# Nanobody design against an Omnitrophota RNA-binding protein

Target, an RNA-binding protein (possibly one domain) from unclassified Candidatus Omnitrophota: MRKQAASIKEVLKDVLKGMSGEKKQKIDRIKEAWLGALEPTASAHAQPVAFKAKRLVVSIDSSAWMYELNLKKPQIHRQLNEKLKKDDIFIKEMVFRIGEV

Starting nanobody: QVQLAESGGGLVQAGGSLRLSCAASGRTGLLVGMGWFRQAPGKERDFVAGIWVDNGATYYADSVKGRFTITRDNYKNTLYLQMDSLKPEDTAVYYCKGTARYPGTDNVYDVWGQGTLVTVSS

Here is the predicted structure of the unmutated complex.
Amino acid sequence: MRKQAASIKEVLKDVLKGMSGEKKQKIDRIKEAWLGALEPTASAHAQPVAFKAKRLVVSIDSSAWMYELNLKKPQIHRQLNEKLKKDDIFIKEMVFRIGEV
Amino acid sequence: QVQLAESGGGLVQAGGSLRLSCAASGRTGLLVGMGWFRQAPGKERDFVAGIWVDNGATYYADSVKGRFTITRDNYKNTLYLQMDSLKPEDTAVYYCKGTARYPGTDNVYDVWGQGTLVTVSS
């Protein structure tokens, strides 16, 4: 093996490490967990839109879904925090608001 | 277990008023929400109004805002729907729905009444 080829392999490894080391944003991980915590019908009408200072904002597209999902809010909150433990993400508060989904 | 019984349905002329009642019995302390849904002939069951038991906050479908008022008597465990300015399109079977929490969990389940017919004639 030529010394140049081994050196090139080492350089490529370092570049790939830098690319693979790019952090996934917390909101993207929360959105993934959200899809797993809700039925598909409900997730079509409600989505996480912001996460800051451990506060999650969820946009919901109608009064009917706002009513229904608020009744399940403690259940959803617990399920999200359970799923996000591996990501070292903790949601202290969930806020539901009417908006586009 | 929670049981729900609706009453107050009937025939009323357009522009008139009607008040529906939904009496809750059994383990009513488990209730976290109560609401009204309706099903017109040939249509799916639609949300009308709901109330959260813990803080009394209410939600209404756009089609009934300003005409219908949902209230709950916590002492009697009875949900009311005051329906004013009734229209023929409000004709439907009206169902009371309760949402209850399983003891010791955050999980919820729904309970339905048997329905009460409201007919609004022109």
């Amino acid at each position: 093996m030529r010394k140049q080829a081994a050196s090139i392999k080492e350089v490529l490894k370092d570049v790939l490490k830098g690319m693979s080391g790019e952090k996934k944003q917390k909101i993207d991980r929360i959105k993934e967990a959200w899809l797993g915590a809700l039925e598909p019908t409900a997730s079509a009408h409600a989505q996480p839109v912001a996460f800051k200072a451990k506060r999650l904002v969820v946009s919901i597209d109608s009064s009917a879904w706002m009513y229904e999902l608020n009744l399940k809010k403690p259940q959803i909150h617990r399920q999200l925090n359970e799923k996000l433990k591996k990501d070292d993400i903790f949601i202290k508060e969930m806020v539901f608001r009417i908006g586009e989904v | 277990q929670v049981q729900l019984a609706e009453s107050g349905g009937g025939l009323v002329q357009a522009g008139g008023s009607l008040r529906l009642s939904c009496a809750a019995s059994g383990r009513t302390g488990l209730l976290v929400g109560m609401g009204w849904f309706r099903q017109a002939p040939g249509k799916e069951r639609d949300f009308v109004a709901g109330i959260w038991v813990d803080n009394g906050a209410t939600y209404y479908a756009d089609s009934v805002k300003g005409r219908f008022t949902i209230t709950r008597d916590n002492y009697k465990n009875t949900l009311y729907l005051q329906m004013d300015s009734l229209k023929p399109e409000d004709t439907a079977v009206y169902y009371c729905k309760g949402t209850a929490r399983y003891p010791g969990t955050d999980n919820v389940y729904d309970v339905w009444g048997q329905g009460t017919l409201v007919t609004v004639s022109s």

The site is a helical stretch of the target from Ser63 to Arg78. The binder's Met34, Phe47, Trp52 and Tyr59 gather around target Tyr67, while CDR3 runs past target Glu68 and Leu71 to Arg78. Numbering is sequential along each chain, and all substitutions are in the binder. Structures and outcomes alike are predictions and may not reflect real binding.

Trial 1. Glycine 50 to isoleucine is paired with aspartate 106 to proline. Gly50 (CDR2) grazes target Tyr67, and Asp106 (CDR3) rests on target Pro74 and Gln75 while forming a salt bridge with Arg78. According to the prediction, the variant binds far worse than the starting design. No reliable pose emerges; crowding at Tyr67 or the missing charge could be responsible.

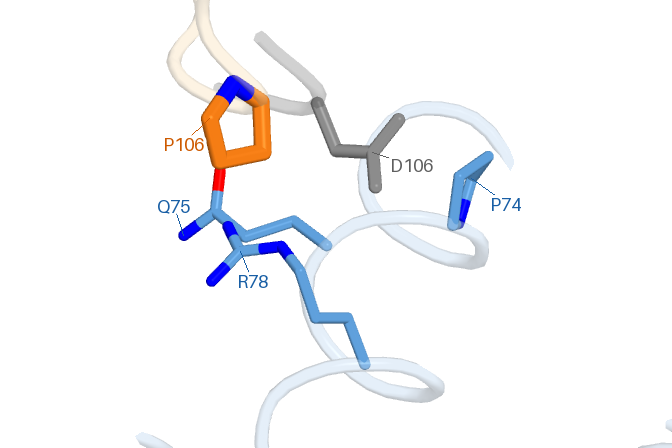
Aspartate 106 to proline, overlaid on the earlier pose, with the old side chain gray, the new one orange and target Pro74, Gln75 and Arg78 blue. Here and below, any dashes link polar atoms that lie close in one sampled model; only those that persist from model to model count as bonds in the text.

Trial 2. Glycine 33 to methionine comes with threonine 99 to serine. Gly33 (CDR1) brushes target Tyr67 and Leu71, and Thr99 (CDR3) lies against Leu71. The pair is a large predicted loss for binding, leaving the placement uncertain. Methionine may not fit, and serine lacks a methyl group to offer the leucine.

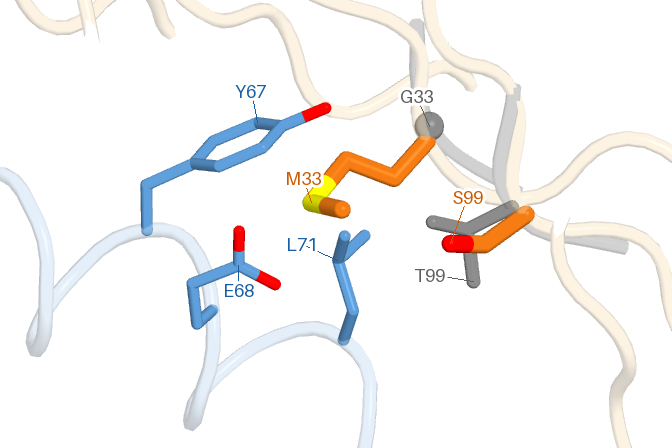
Glycine 33 to methionine and threonine 99 to serine, overlaid on the earlier pose by target Tyr67, Glu68 and Leu71.

Trial 3. Glycine 35 to isoleucine joins glycine 50 to isoleucine. Both glycines lightly touch target Tyr67. The binder is expected to hold much less tightly, and has no dependable pose. Two branched side chains probably fill space the tyrosine ring needs.

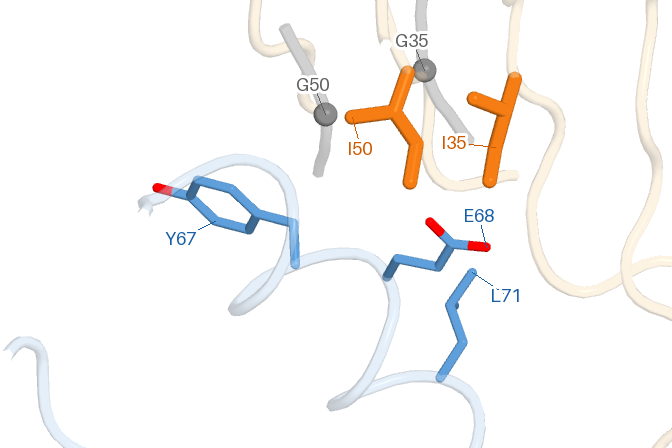
Glycines 35 and 50 to isoleucine, with target Tyr67, Glu68 and Leu71.

Trial 4. Glycine 50 to valine and aspartate 106 to isoleucine alter the residues by target Tyr67 and Arg78. The variant is predicted to bind far worse than the working design, still the starting sequence. Its position is unresolved. Even valine may be too large, and isoleucine cannot pair with arginine.

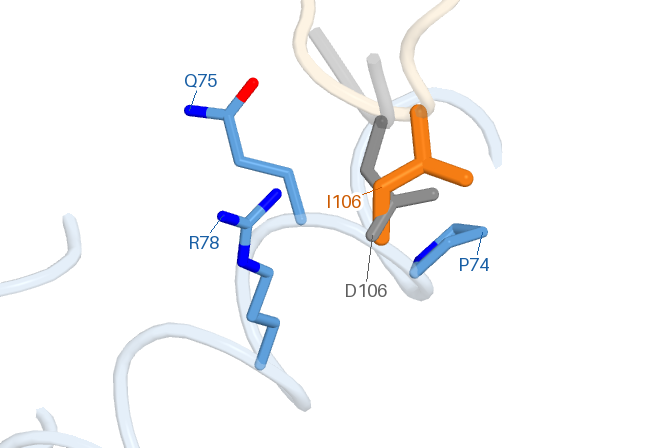
Aspartate 106 to isoleucine, with target Pro74, Gln75 and Arg78.

Trial 5. Glycine 35 to tyrosine accompanies isoleucine 51 to phenylalanine. Both original residues just reach target Tyr67. This is a large computed loss, with no trustworthy complex. Either new ring could crowd the site or disturb the nanobody's core.

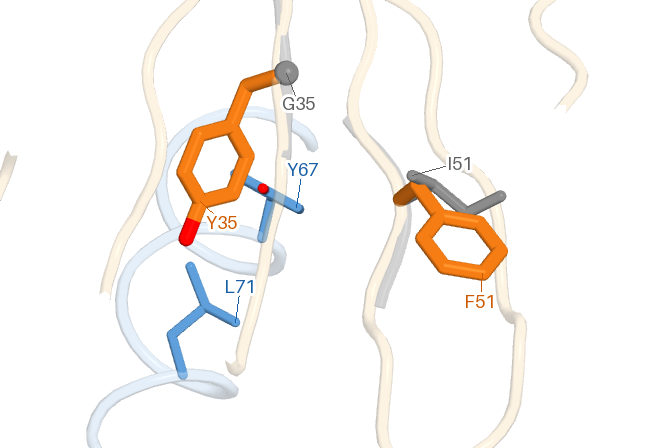
Glycine 35 to tyrosine and isoleucine 51 to phenylalanine, overlaid on the earlier pose near target Tyr67 and Leu71.

Trial 6. Lysine 97 to leucine is combined with aspartate 106 to asparagine. These CDR3 residues form salt bridges with target Glu68 and Arg78, respectively. Modelled binding is much weaker and the pose is in doubt. Asparagine roughly preserves aspartate's shape, so losing one or both charges is a likely cause.

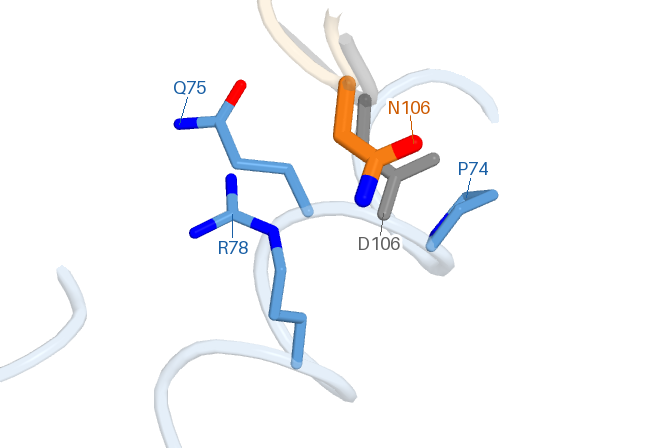
Aspartate 106 to asparagine, overlaid on the earlier pose beside target Pro74, Gln75 and Arg78.

Trial 7. Lysine 97 to serine comes with valine 108 to aspartate. Lys97 pairs with target Glu68; Val108 leans on target Lys72 and makes a backbone hydrogen bond to Gln75. The prediction puts binding far below the working design's, without a settled pose. Any attraction between aspartate and Lys72 apparently cannot offset giving up a salt bridge and a nonpolar contact.

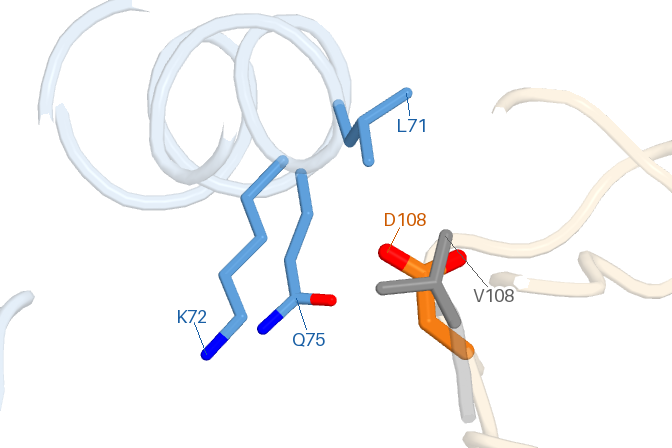
Valine 108 to aspartate, overlaid on the earlier pose near target Leu71, Lys72 and Gln75.

Trial 8. Glycine 35 to tyrosine is paired with tryptophan 52 to tyrosine. Gly35 skims target Tyr67, while Trp52 (CDR2) covers Tyr67, Asn70 and Leu71. The result is a large predicted loss, with no credible placement. Bulk at 35 is suspect, as in trials 3 and 5, so this says little about position 52.

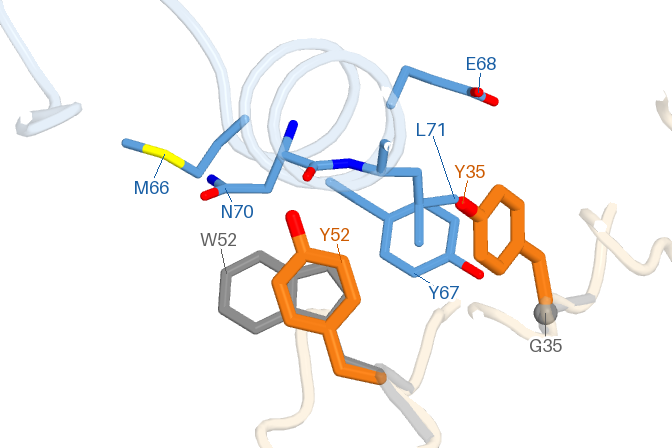
Tryptophan 52 and glycine 35 to tyrosine, overlaid on the earlier pose along target Met66 to Leu71.

Trial 9. Threonine 28 to isoleucine (CDR1) joins alanine 57 to valine (CDR2). Neither original residue has a steady target contact. The binder is predicted to bind more tightly, and this variant becomes the working design. The new residues make no steady contact either, so contacts do not explain the gain.

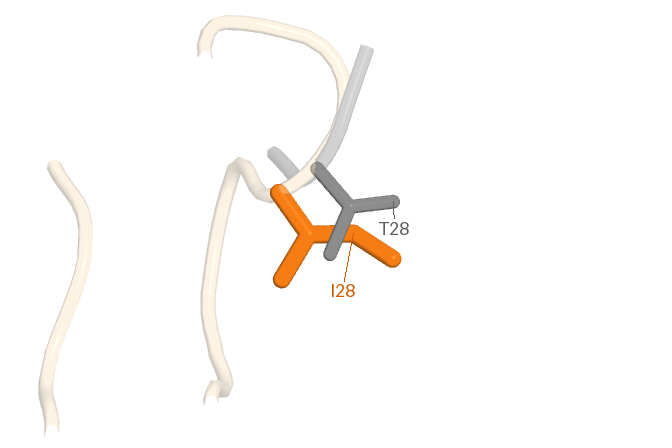
Threonine 28 to isoleucine, with no target residue close enough to draw.

Trial 10. Glycine 33 to arginine accompanies tyrosine 59 to phenylalanine. Gly33 borders target Tyr67 and Leu71, and Tyr59 (CDR2) lies across Ser63, Met66 and Tyr67. The variant is computed to bind far worse than the working design, and its pose is unreliable. Arginine, like methionine earlier, may be too long at 33, though the missing hydroxyl at 59 could also matter.

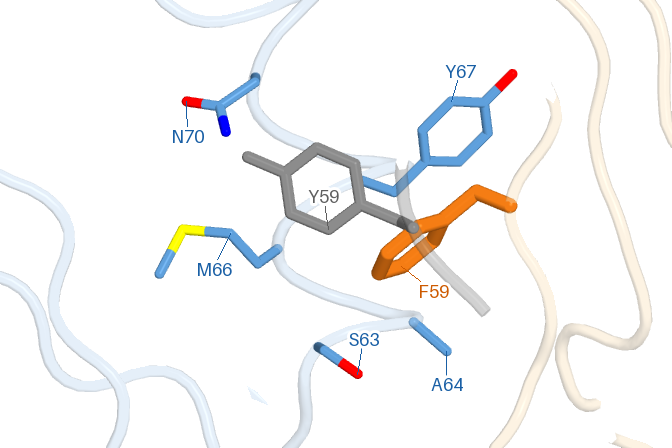
Tyrosine 59 to phenylalanine, with target Ser63, Ala64, Met66, Tyr67 and Asn70.

Trial 11. Tyrosine 59 to asparagine and aspartate 106 to phenylalanine replace the ring against target Met66 and Tyr67 and the acid facing Arg78. They are a large loss for predicted binding, and no clear pose remains. Sacrificing contacts at both ends of the site plausibly explains it.

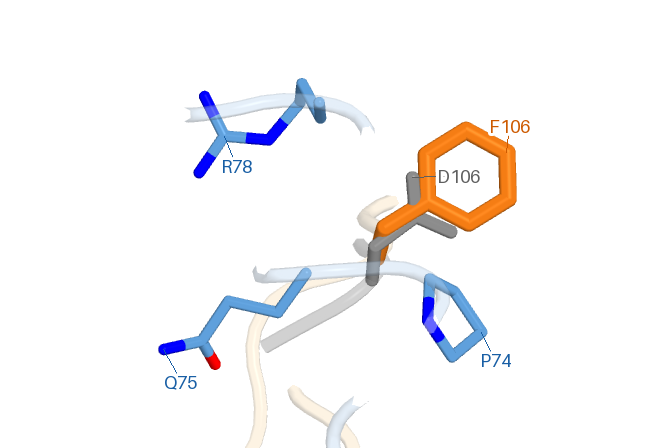
Aspartate 106 to phenylalanine, with target Pro74, Gln75 and Arg78.

Trial 12. Glycine 50 to aspartate comes with asparagine 107 to histidine. Gly50 adjoins target Tyr67, and Asn107 (CDR3) hydrogen-bonds to target Arg78. The binder is expected to bind much less tightly, with its placement undetermined. Aspartate may crowd the tyrosine and repel target Glu68, while histidine may suit the arginine poorly.

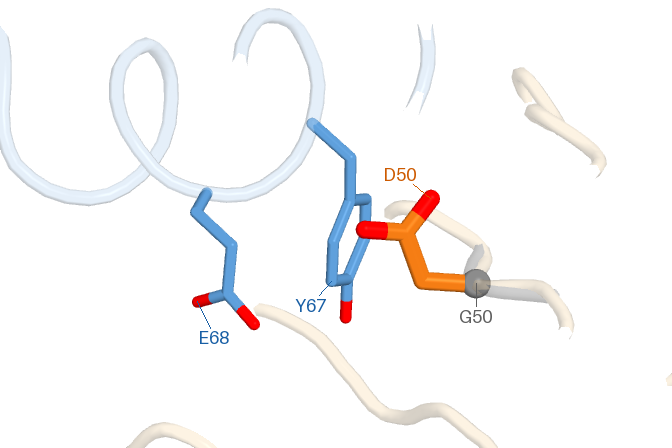
Glycine 50 to aspartate, overlaid on the earlier pose by target Tyr67 and Glu68.

Trial 13. Arginine 101 to asparagine joins aspartate 106 to glutamate. Arg101 (CDR3) has no steady target contact, whereas Asp106 pairs with target Arg78. Predicted binding falls far below the working design's, with no dependable pose. Glutamate keeps the charge, so side-chain length may matter at 106, or Arg101 may support the loop.

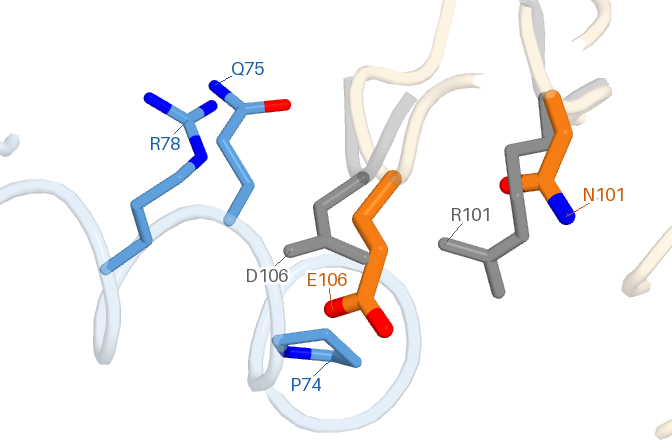
Aspartate 106 to glutamate and arginine 101 to asparagine, overlaid on the earlier pose near target Pro74, Gln75 and Arg78.

Trial 14. Glycine 50 to lysine is combined with arginine 101 to serine. Of the original residues, only Gly50 reaches the target, at Tyr67. The pair is a large modelled loss and leaves the pose uncertain. Both charges have now fared badly at 50, suggesting limited space, although Arg101 may contribute.

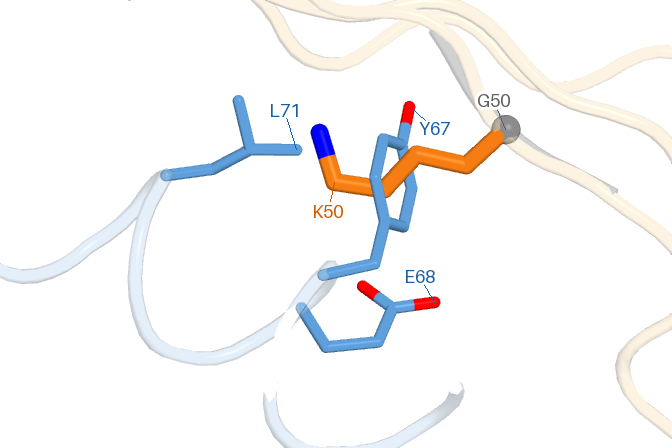
Glycine 50 to lysine, overlaid on the earlier pose by target Tyr67, Glu68 and Leu71.

Trial 15. Glycine 50 to proline accompanies isoleucine 51 to valine, at neighboring positions that graze target Tyr67. Binding is predicted to be much weaker, and no convincing complex forms. The valine is a mild change, so proline, which adds bulk and can distort a strand, is the likelier cause.

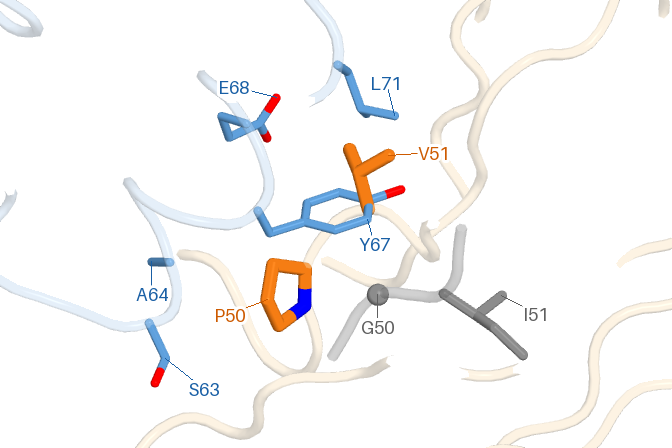
Glycine 50 to proline and isoleucine 51 to valine, overlaid on the earlier pose near target Ala64, Tyr67 and Glu68.

Trial 16. Valine 32 to phenylalanine comes with asparagine 107 to glutamine. Val32 (CDR1) brushes target Leu71, and Asn107 hydrogen-bonds to target Arg78. According to the prediction, the variant binds far worse than the working design. Phe32 now presses on Leu71, and binder Phe37 and Asp106 gain packing against target Glu68 and Arg78, respectively. Gln107, however, only grazes Gln75 and Arg78, and the lost hydrogen bond may outweigh the added packing.

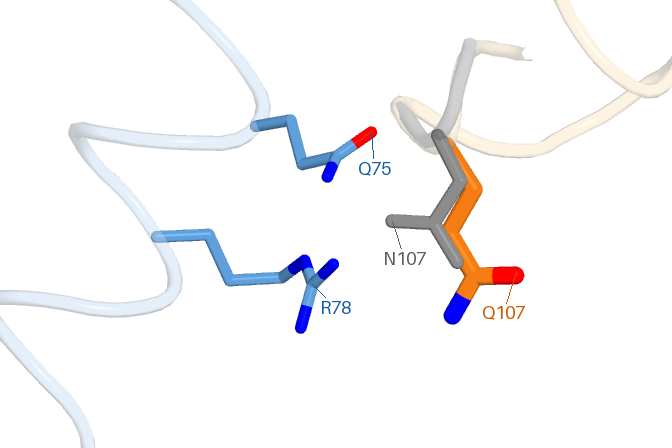
Asparagine 107 to glutamine, with target Gln75 and Arg78.

Trial 17. Valine 57 to alanine reverses an earlier substitution, alongside alanine 100 to proline in CDR3. Neither position steadily contacts the target. This is a large computed loss, with no reliable pose. The starting design had a pose with Ala57, which points to proline reshaping the loop next to binder Thr99.

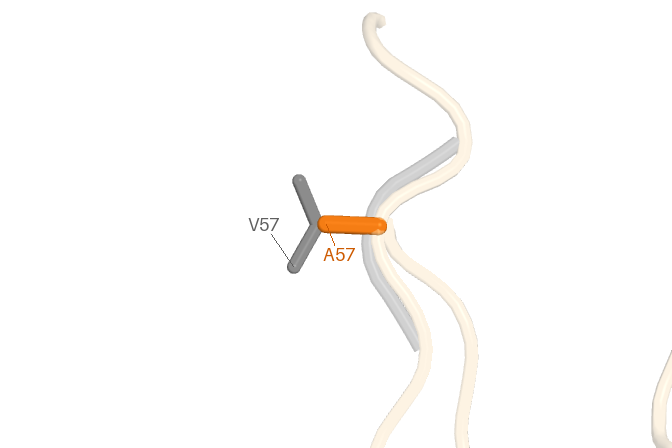
Valine 57 to alanine, overlaid on the earlier pose, with no target residue close enough to draw.

Trial 18. Tryptophan 52 to leucine is paired with asparagine 107 to aspartate. Trp52 covers target Tyr67, Asn70 and Leu71, and Asn107 hydrogen-bonds to Arg78. The binder is predicted to bind much more tightly, and this variant becomes the working design. Leu52 keeps all three contacts, Asp107 forms a salt bridge with Arg78, and binder Tyr59 gains a hydrogen bond to target Asn70. Aspartate adds a complementary charge at asparagine's length, and the smaller leucine may let Tyr59 settle closer, but their contributions cannot be separated.

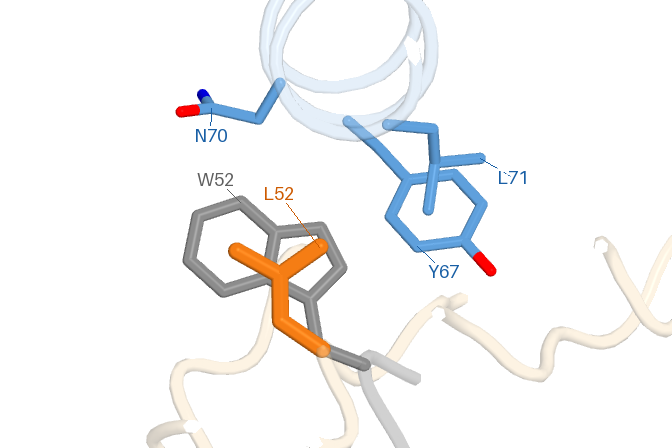
Tryptophan 52 to leucine, with target Tyr67, Asn70 and Leu71.

The best design overall is that of trial 18, carrying Ile28, Leu52, Val57 and Asp107. Its modelled interface is confident, and its predicted binding is far better than at the start.

Final nanobody: QVQLAESGGGLVQAGGSLRLSCAASGRIGLLVGMGWFRQAPGKERDFVAGILVDNGVTYYADSVKGRFTITRDNYKNTLYLQMDSLKPEDTAVYYCKGTARYPGTDDVYDVWGQGTLVTVSS

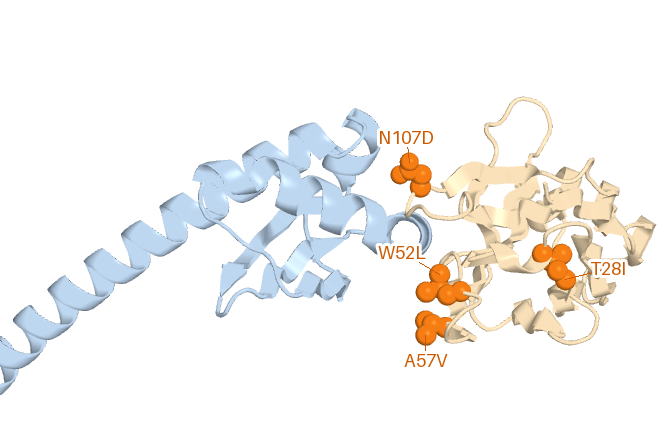
The final complex, with the target pale blue, the binder pale orange and side chains that differ from the start as orange spheres.

The predictions favor a close nonpolar fit around target Tyr67 and Leu71, supplied by binder Phe47, Leu52, Tyr59 and Thr99, with Val108 against target Lys72. Leucine is large enough at 52, and tyrosine at 59 offers both a ring and a hydrogen bond to target Asn70. The backbones of binder Met34 and Tyr60 hydrogen-bond to target Tyr67 and Ser63, respectively.

They also favor complementary charges: lysine at 97 for target Glu68, and short acidic side chains at 106 and 107 for target Arg78. Binder Asp110 sits near the like-charged Glu68, a possible repulsion that remains untested. Ile28 and Val57 are worth keeping, though their joint benefit is unexplained.

The predictions argue against replacing binder glycines 33, 35 and 50, which seem to leave room for target Tyr67. They also disfavor replacing Lys97 or Asp106, lengthening residue 107, or placing proline at 100. Because every trial changes two residues, these preferences are inferences, best supported at positions 50 and 106, where chemically varied replacements all accompany large predicted losses.